# Reading the interface of a minibinder against a Rhodococcus CobE/GbiG domain

The target was a CobE/GbiG C-terminal domain-containing protein from Rhodococcus.

Target sequence: MTDRVVAGVGASSNAPIDGIVDAILAVVGADRTLVSVATIDTKADVLAPVAAALGVSSTSWTAEQLNRVSVPNPSARVRRETGTASVAEAAATLGSGGGRVVTPKTNIGAVSIALACAVD

The starting design was an 83-residue helical minibinder: SELEKLIEAAEKAEEAYFKGEILDYVNSPEFKEVEKSVKDPAIKEVLRYIKYFARAPNKEMAENMLEGIKRDVDLLVKKAESQ

Folding the sequences together gives this model.
């Protein structure tokens, strides 16, 4: 039985769908099972095909919701661009139902991925 | 038809997965010919999902992705049947 995780995704508007899928697969690895993906609401349409490719559901969250979440690795650049310090880590936390970040933000090209343990 | 080609490719991909040959299948001339011969964007997208499925990092992920592929094929079949 593998750990169940949610992937929080931060990506530039130009990140190709294939690049996001590849990054999630690389970060999830062999020891975990992805149960959903999560991002900021302005990127919900980018994440929908990613979720389909991975056979999982997606959630999206407003910058205000994300901003309420304390994150291990805040970024001033991300705050400037989104109004929240970390889309990847905050979205993973919210998408997991408040679970603990088990893989901190990992940057692969133009994509940031964080994993949080699914609650329940 | 292109849908028939997709149905056959998905069945072969499932069989290849359980034989431990899924990477060989998606890199095969047979699969590449299917990709080349299909023009329908919806069918092309499911063929791309089969390629991602071949790279799943573990059994649970592979099974989730395969289930998603099967569901997408069923939806395309039902759409074609309802006109």
């Amino acid at each position: 039985m593998t750990d169940r995780v949610v992937a929080g995704v931060g990506a530039s508007s130009n990140a190709p769908i294939d690049g996001i899928v590849d990054a999630i697969l690389a970060v999830v690895g062999a020891d975990r099972t992805l149960v959903s993906v999560a991002t900021i609401d302005t990127k919900a349409d980018v994440l929908a095909p990613v979720a389909a490719a991975l056979g999982v559901s997606s959630t999206s969250w407003t910058a205000e919701q994300l901003n309420r979440v304390s994150v291990p690795n805040p970024s001033a650049r991300v705050r400037r661009e989104t109004g929240t310090a970390s889309v990847a880590e905050a979205a993973a936390t919210l998408g997991s139902g408040g679970g603990r970040v088990v893989t901190p933000k990992t940057n692969i090209g133009a994509v940031s991925i964080a994993l949080a343990c699914a609650v329940d | 038809s292109e849908l028939e080609k997709l149905i056959e490719a998905a069945e072969k991909a499932e069989e290849a997965y359980f034989k431990g040959e899924i990477l060989d299948y998606v890199n095969s001339p047979e699969f590449k010919e299917v990709e080349k011969s299909v023009k329908d964007p919806a069918i092309k997208e499911v063929l791309r999902y089969i390629k991602y499925f071949a790279r799943a990092p573990n059994k649970e992920m592979a099974e989730n992705m395969l289930e998603g592929i099967k569901r997408d094929v069923d939806l395309l079949v039902k759409k074609a049947e309802s006109q």

The site on the target comprised the acidic helix residues Asp18 and Asp22, a nonpolar patch including Val21, Leu25, Ala52, Ala53 and Leu54, and a loop and strand running from Gly29 to Leu34. The binder met it with helices 4 and 5 and the loop between them. All structures and binding outcomes here were computed, not measured.

## The binder's loop and the nonpolar patch

For the A56W design, predicted binding was far weaker than for the starting design. Ala56, in the binder's loop, had no steady target contact, and with tryptophan there the binder could not be placed reliably. The loop may have lacked room for so large a ring.

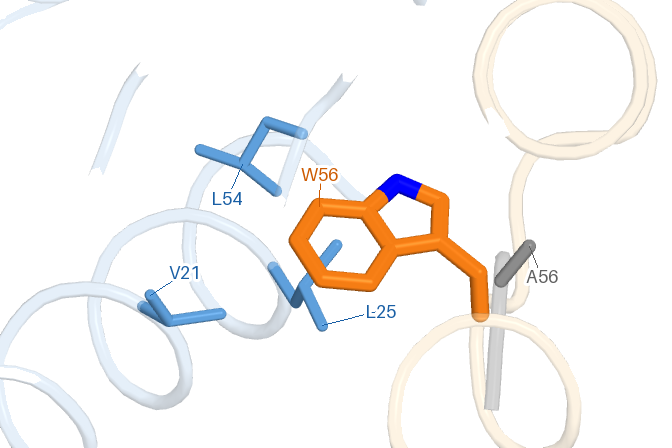
A56W laid onto the earlier pose, with the old side chain in gray, the new one in orange and target residues Val21, Leu25 and Leu54 in blue. Only one of the repeated predictions is pictured each time, with dashes for its possible hydrogen bonds; only those that persist from model to model count as bonds in the text.

Within the binder, M65A decreased predicted affinity. Met65 on helix 5 had rested against the target's Leu54, and the alanine design had no dependable bound position. A methyl group was probably too short to keep that hydrophobic contact.

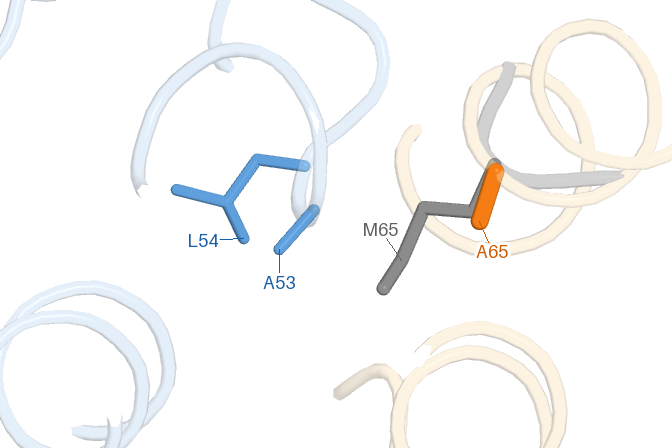
M65A laid onto the earlier pose, beside target residues Ala53 and Leu54.

Once M61L and M65W were made, the binder was expected to grip the target far more loosely. These helix 5 methionines had lain against the target's Leu34 and Leu54, respectively, and no convincing complex emerged without them. Branched leucine or bulky tryptophan may have fitted less easily than a flexible chain.

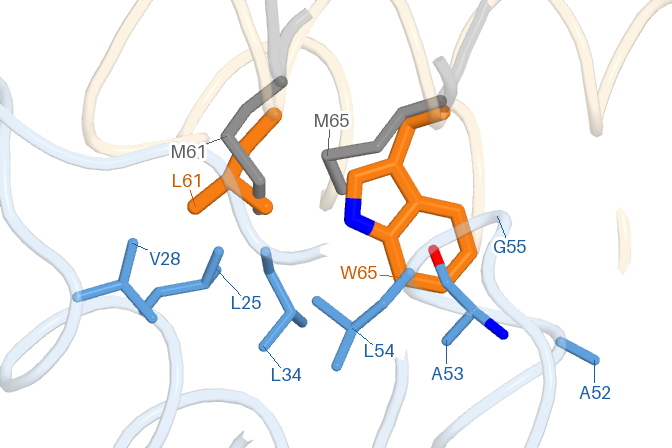
M61L and M65W laid onto the earlier pose, near target residues Leu25, Val28, Leu34 and Leu54.

For Y49M, predicted binding was on par with that of the starting sequence, which remained the working design. Tyr49 on binder helix 4 had covered the target's Ala52 and Ala53, whereas methionine only grazed them. The lighter contact had no evident cost here.

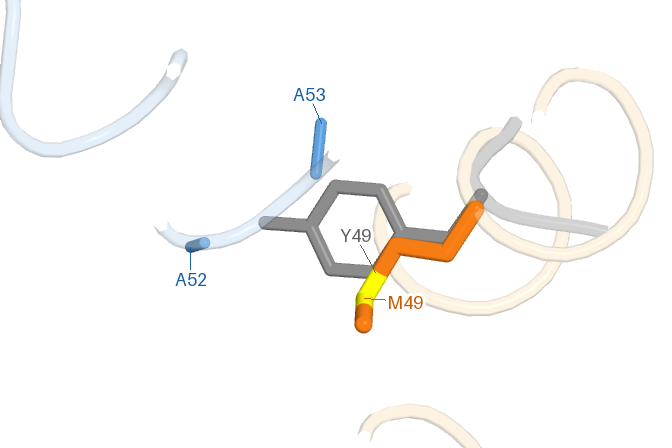
Y49M beside target residues Ala52 and Ala53.

## The target's strand and the alanine pair

Within the binder, N58H with E60L greatly decreased predicted affinity. The binder's loop residue Asn58 had hydrogen-bonded to the backbone of target Ala30 and Arg32, and Glu60 on helix 5 to target Thr2 and Thr33. The new design had no reliable placement, perhaps because one or both substitutions disrupted these polar links.

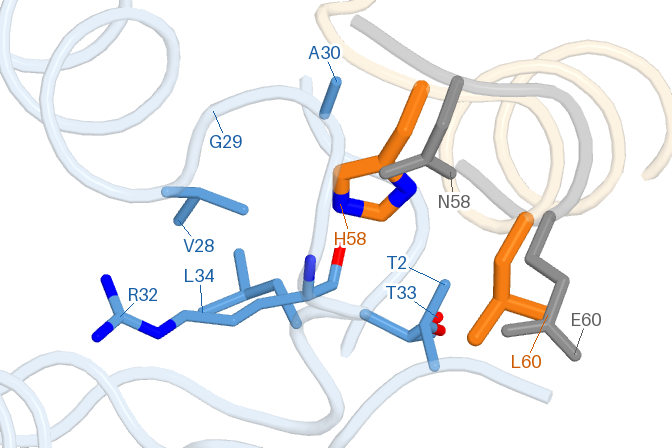
N58H and E60L laid onto the earlier pose, near target residues Thr2, Ala30, Arg32 and Thr33.

Once Y49F and E60G were made, the binder was predicted to grip far more tightly, and this became the working design. Phe49 kept a ring against the target's Ala52 and Ala53, while Gly60 gave up the glutamate's hydrogen bonds and only brushed target Thr33. The binder's Asn64 gained a hydrogen bond to the backbone of target Leu34, and its Asn58 lost the one to target Ala30. Phenylalanine may have suited the nonpolar alanines, or glycine may have let helix 5 settle against the strand; neither mutation was tried alone.

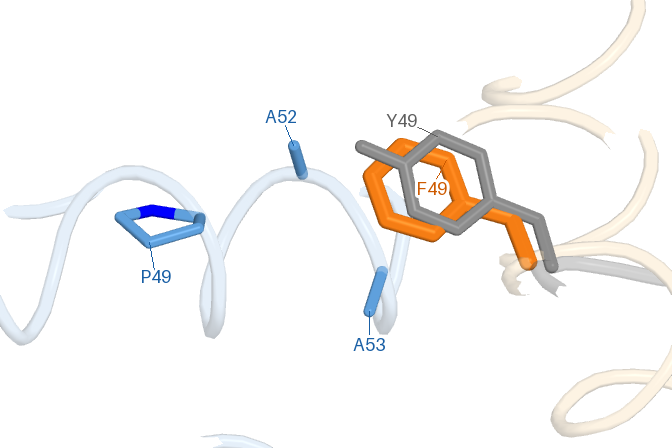
Y49F beside target residues Pro49, Ala52 and Ala53.

For F49M with K59S, expected binding was far weaker than the working design's. Met49 kept contact with the target's Ala53 but lost Ala52, although the binder's Asn58 regained its bond to target Ala30. Neither lysine nor serine at position 59, on helix 5, touched the target steadily, so the contacts could not explain any effect of that mutation.

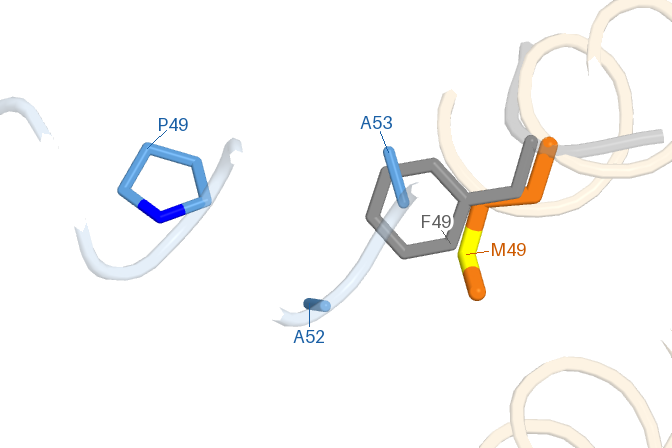
F49M beside target residues Pro49, Ala52 and Ala53.

## The acidic edge and neighbouring nonpolar contacts

Within the binder, R55K with G68N lowered predicted affinity. On helix 4, Lys55 preserved arginine's salt bridge to the target's Asp22. On helix 5, Gly68 had scarcely reached target Gly55, whereas Asn68 pressed against it and hydrogen-bonded to the backbone of target Ala52. However, the binder's Pro57, Met61 and Asn64 lost their respective contacts with target Leu25, Thr33 and Leu34, suggesting a shift in how it sat.

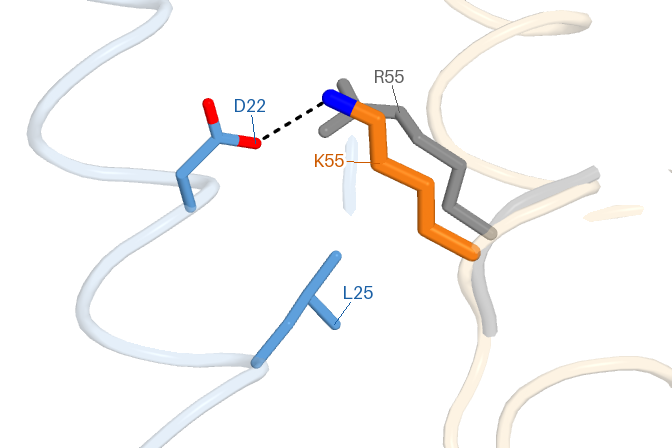
R55K beside target residues Asp22 and Leu25.

Once K59S and M61N were made, the modelled grip was far looser. The binder's Met61 had nestled against target Val28, Thr33 and Leu34, while Lys59 had no steady partner. With no trustworthy complex to inspect, the loss could not be assigned to either mutation.

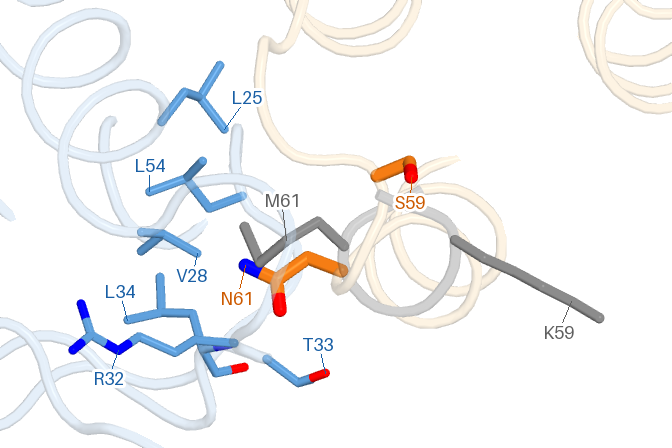
M61N and K59S laid onto the earlier pose, near target residues Val28, Arg32, Thr33 and Leu34.

For F49M with A56W, predicted binding was much weaker, and the bound position was uncertain. The binder lost its ring against target Ala52 and Ala53 and gained bulk at a loop position with no steady contact. Judging by its earlier result alone, the tryptophan may have been enough to cause the drop.

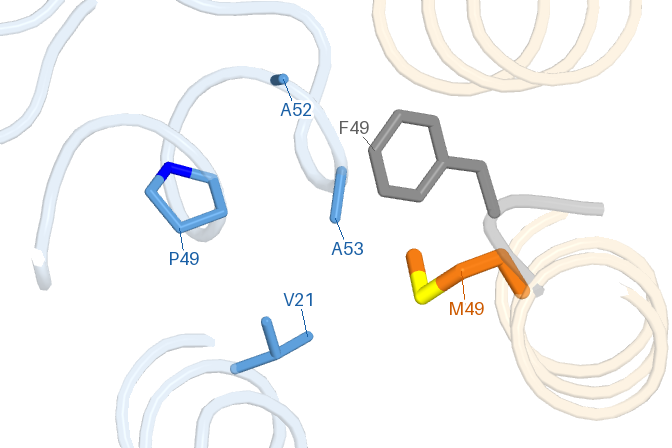
F49M with target residues Val21, Pro49, Ala52 and Ala53.

On its own, R55K increased the binder's predicted affinity and joined the working design. The salt bridge to target Asp22 persisted, and the binder's Met65 gained contact with target Leu25. The shorter lysine may have allowed a closer fit while keeping the positive charge. This also pointed to G68N as the liability in the earlier pair.

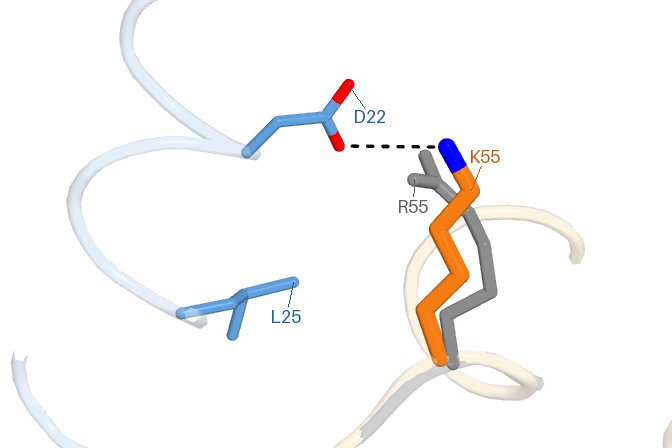
R55K with target residues Asp22 and Leu25.

## The target backbone from Gly29 to Leu34

Once F49A and N64F were made, the binder was expected to hold far more loosely. Alanine removed the ring covering target Ala52 and Ala53, and phenylalanine's side chain could not replace Asn64's hydrogen bond to the backbone of target Leu34. Either loss might explain why no clear binding mode emerged.

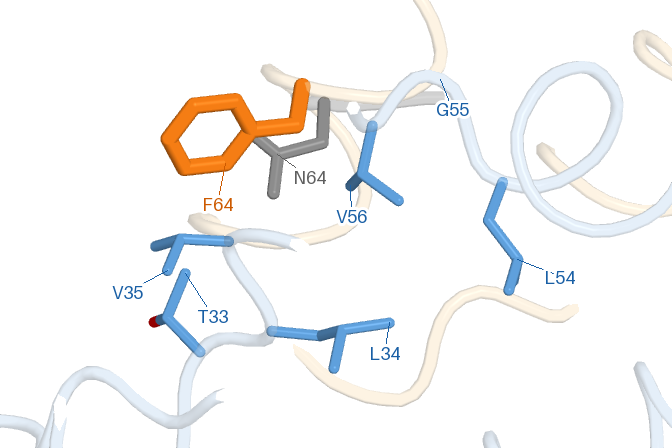
N64F near target residues Thr33, Leu34, Val35 and Leu54.

For F49M with N58K, computed binding was far weaker than the working design's, with no reliable placement. The binder's Asn58 had hydrogen-bonded to the backbone of target Gly29 and Arg32. A long, charged lysine probably could not mimic that short amide, though removing Phe49 from the target's alanine pair may also have contributed.

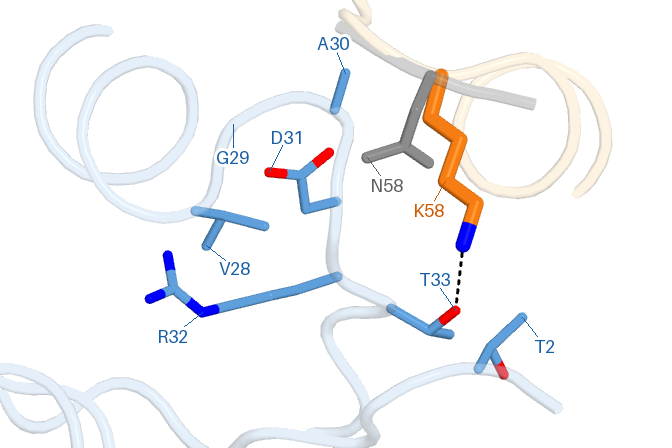
N58K near target residues Gly29, Ala30, Asp31 and Arg32.

Within the binder, I7L with M61N raised predicted affinity, and both mutations were carried forward. Asn61 exchanged methionine's contacts with target Val28, Thr33 and Leu34 for hydrogen bonds to the backbone of Arg32 and Leu34. The binder's Asn58 also switched a backbone bond from target Gly29 to Ala30. An amide can both donate and accept hydrogen bonds, which suits an exposed strand edge. Position 7 on helix 1 had no steady target contact before or after, but an indirect contribution could not be excluded.

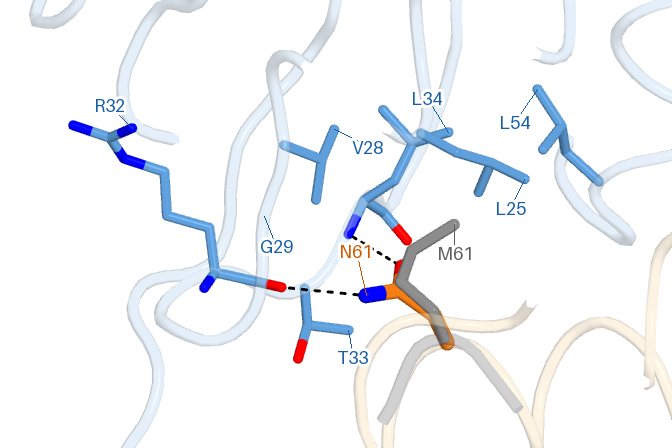
M61N near target residues Val28, Arg32, Thr33 and Leu34.

## The turn from the binder's loop into helix 5

Once A56W and K59S were made, the predicted grip was far looser than the working design's. Neither original binder residue had touched the target steadily, yet the complex became uncertain. The mutations may have distorted the turn that positioned the binder's Asn58 and Asn61.

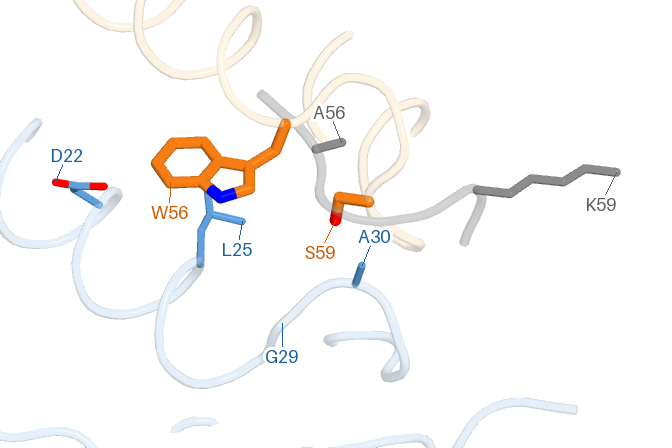
A56W and K59S near target residues Asp22, Leu25, Gly29 and Ala30.

For A56W with G60K, expected binding was much weaker, and no dependable arrangement emerged. The binder's Gly60 had only skimmed target Thr33, so lysine might have crowded the strand, but its effect could not be separated from the tryptophan's.

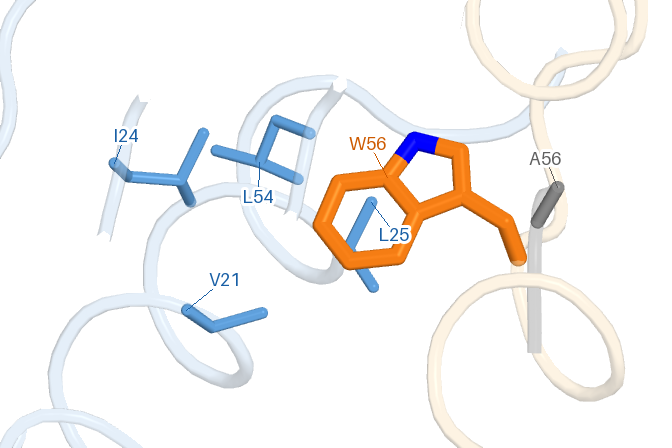
A56W laid onto the earlier pose, near target residues Val21, Ile24, Leu25 and Leu54.

Within the working design, A56W alone sharply decreased predicted affinity. As in the starting design, replacing an alanine that had no steady contact left the binder without a credible bound position, which supported the idea that space there was limited.

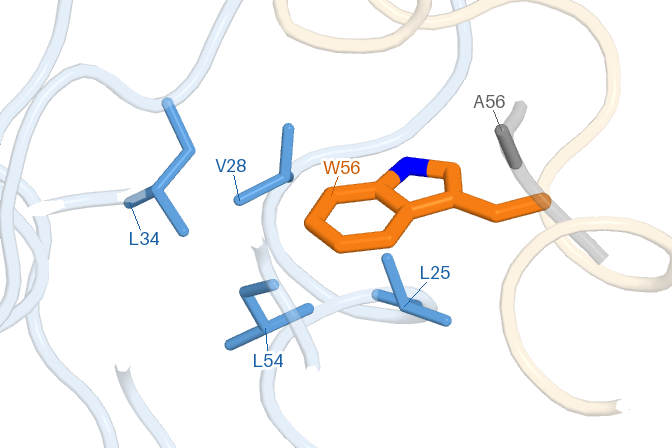
A56W laid onto the earlier pose, near target residues Leu25, Val28, Leu34 and Leu54.

Once K59S and N64R were made, the binder was predicted to grip far more loosely and could not be placed with confidence. Arginine may have been too long to reproduce Asn64's bond to the backbone of target Leu34. However, every design containing K59S fared much worse, so serine, a poorer helix former than lysine, may also have unsettled helix 5.

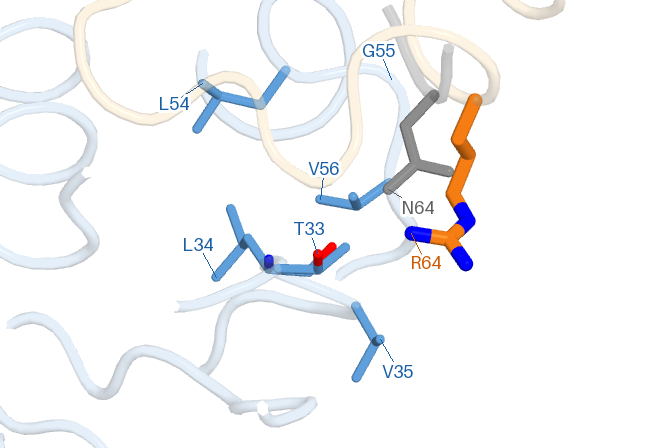
N64R laid onto the earlier pose, near target residues Thr33, Leu34, Val35 and Leu54.

## The interface as a whole

The best design carried I7L, Y49F, R55K, E60G and M61N. Its interface was modelled with confidence, and its predicted binding was far stronger than the starting design's.

Final sequence: SELEKLLEAAEKAEEAYFKGEILDYVNSPEFKEVEKSVKDPAIKEVLRFIKYFAKAPNKGNAENMLEGIKRDVDLLVKKAESQ

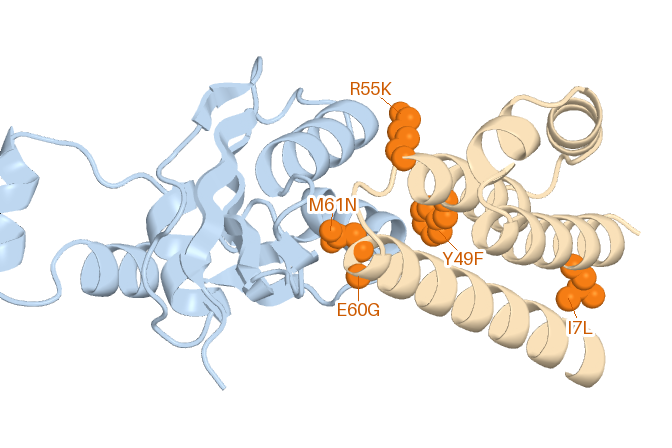
The final complex, with the target in pale blue, the binder in pale orange and the side chains that differ from the start as orange spheres.

The predictions favored a binder that matched each part of the site. At the acidic edge, its Arg48 and Lys55 formed salt bridges with target Asp18 and Asp22, with lysine preferred over arginine at 55. Its Tyr52 hydrogen-bonded to target Asp18 and lay against Val21 and Ala53, though neither Tyr52 nor Arg48 was varied. Over the nonpolar patch, the favored binder residues were an aromatic Phe49 on the alanine pair and a long, flexible Met65 against target Leu54. Along the target's loop and strand, they were the short amides Asn58, Asn61 and Asn64, all bonding to backbone, with Pro57 and a small Gly60 alongside.

The predictions argued most directly against tryptophan at binder position 56, alanine at 65 and asparagine at 68. Serine at 59 and larger replacements for Asn58 or Asn64 also looked unfavorable, although these were seen only alongside other mutations.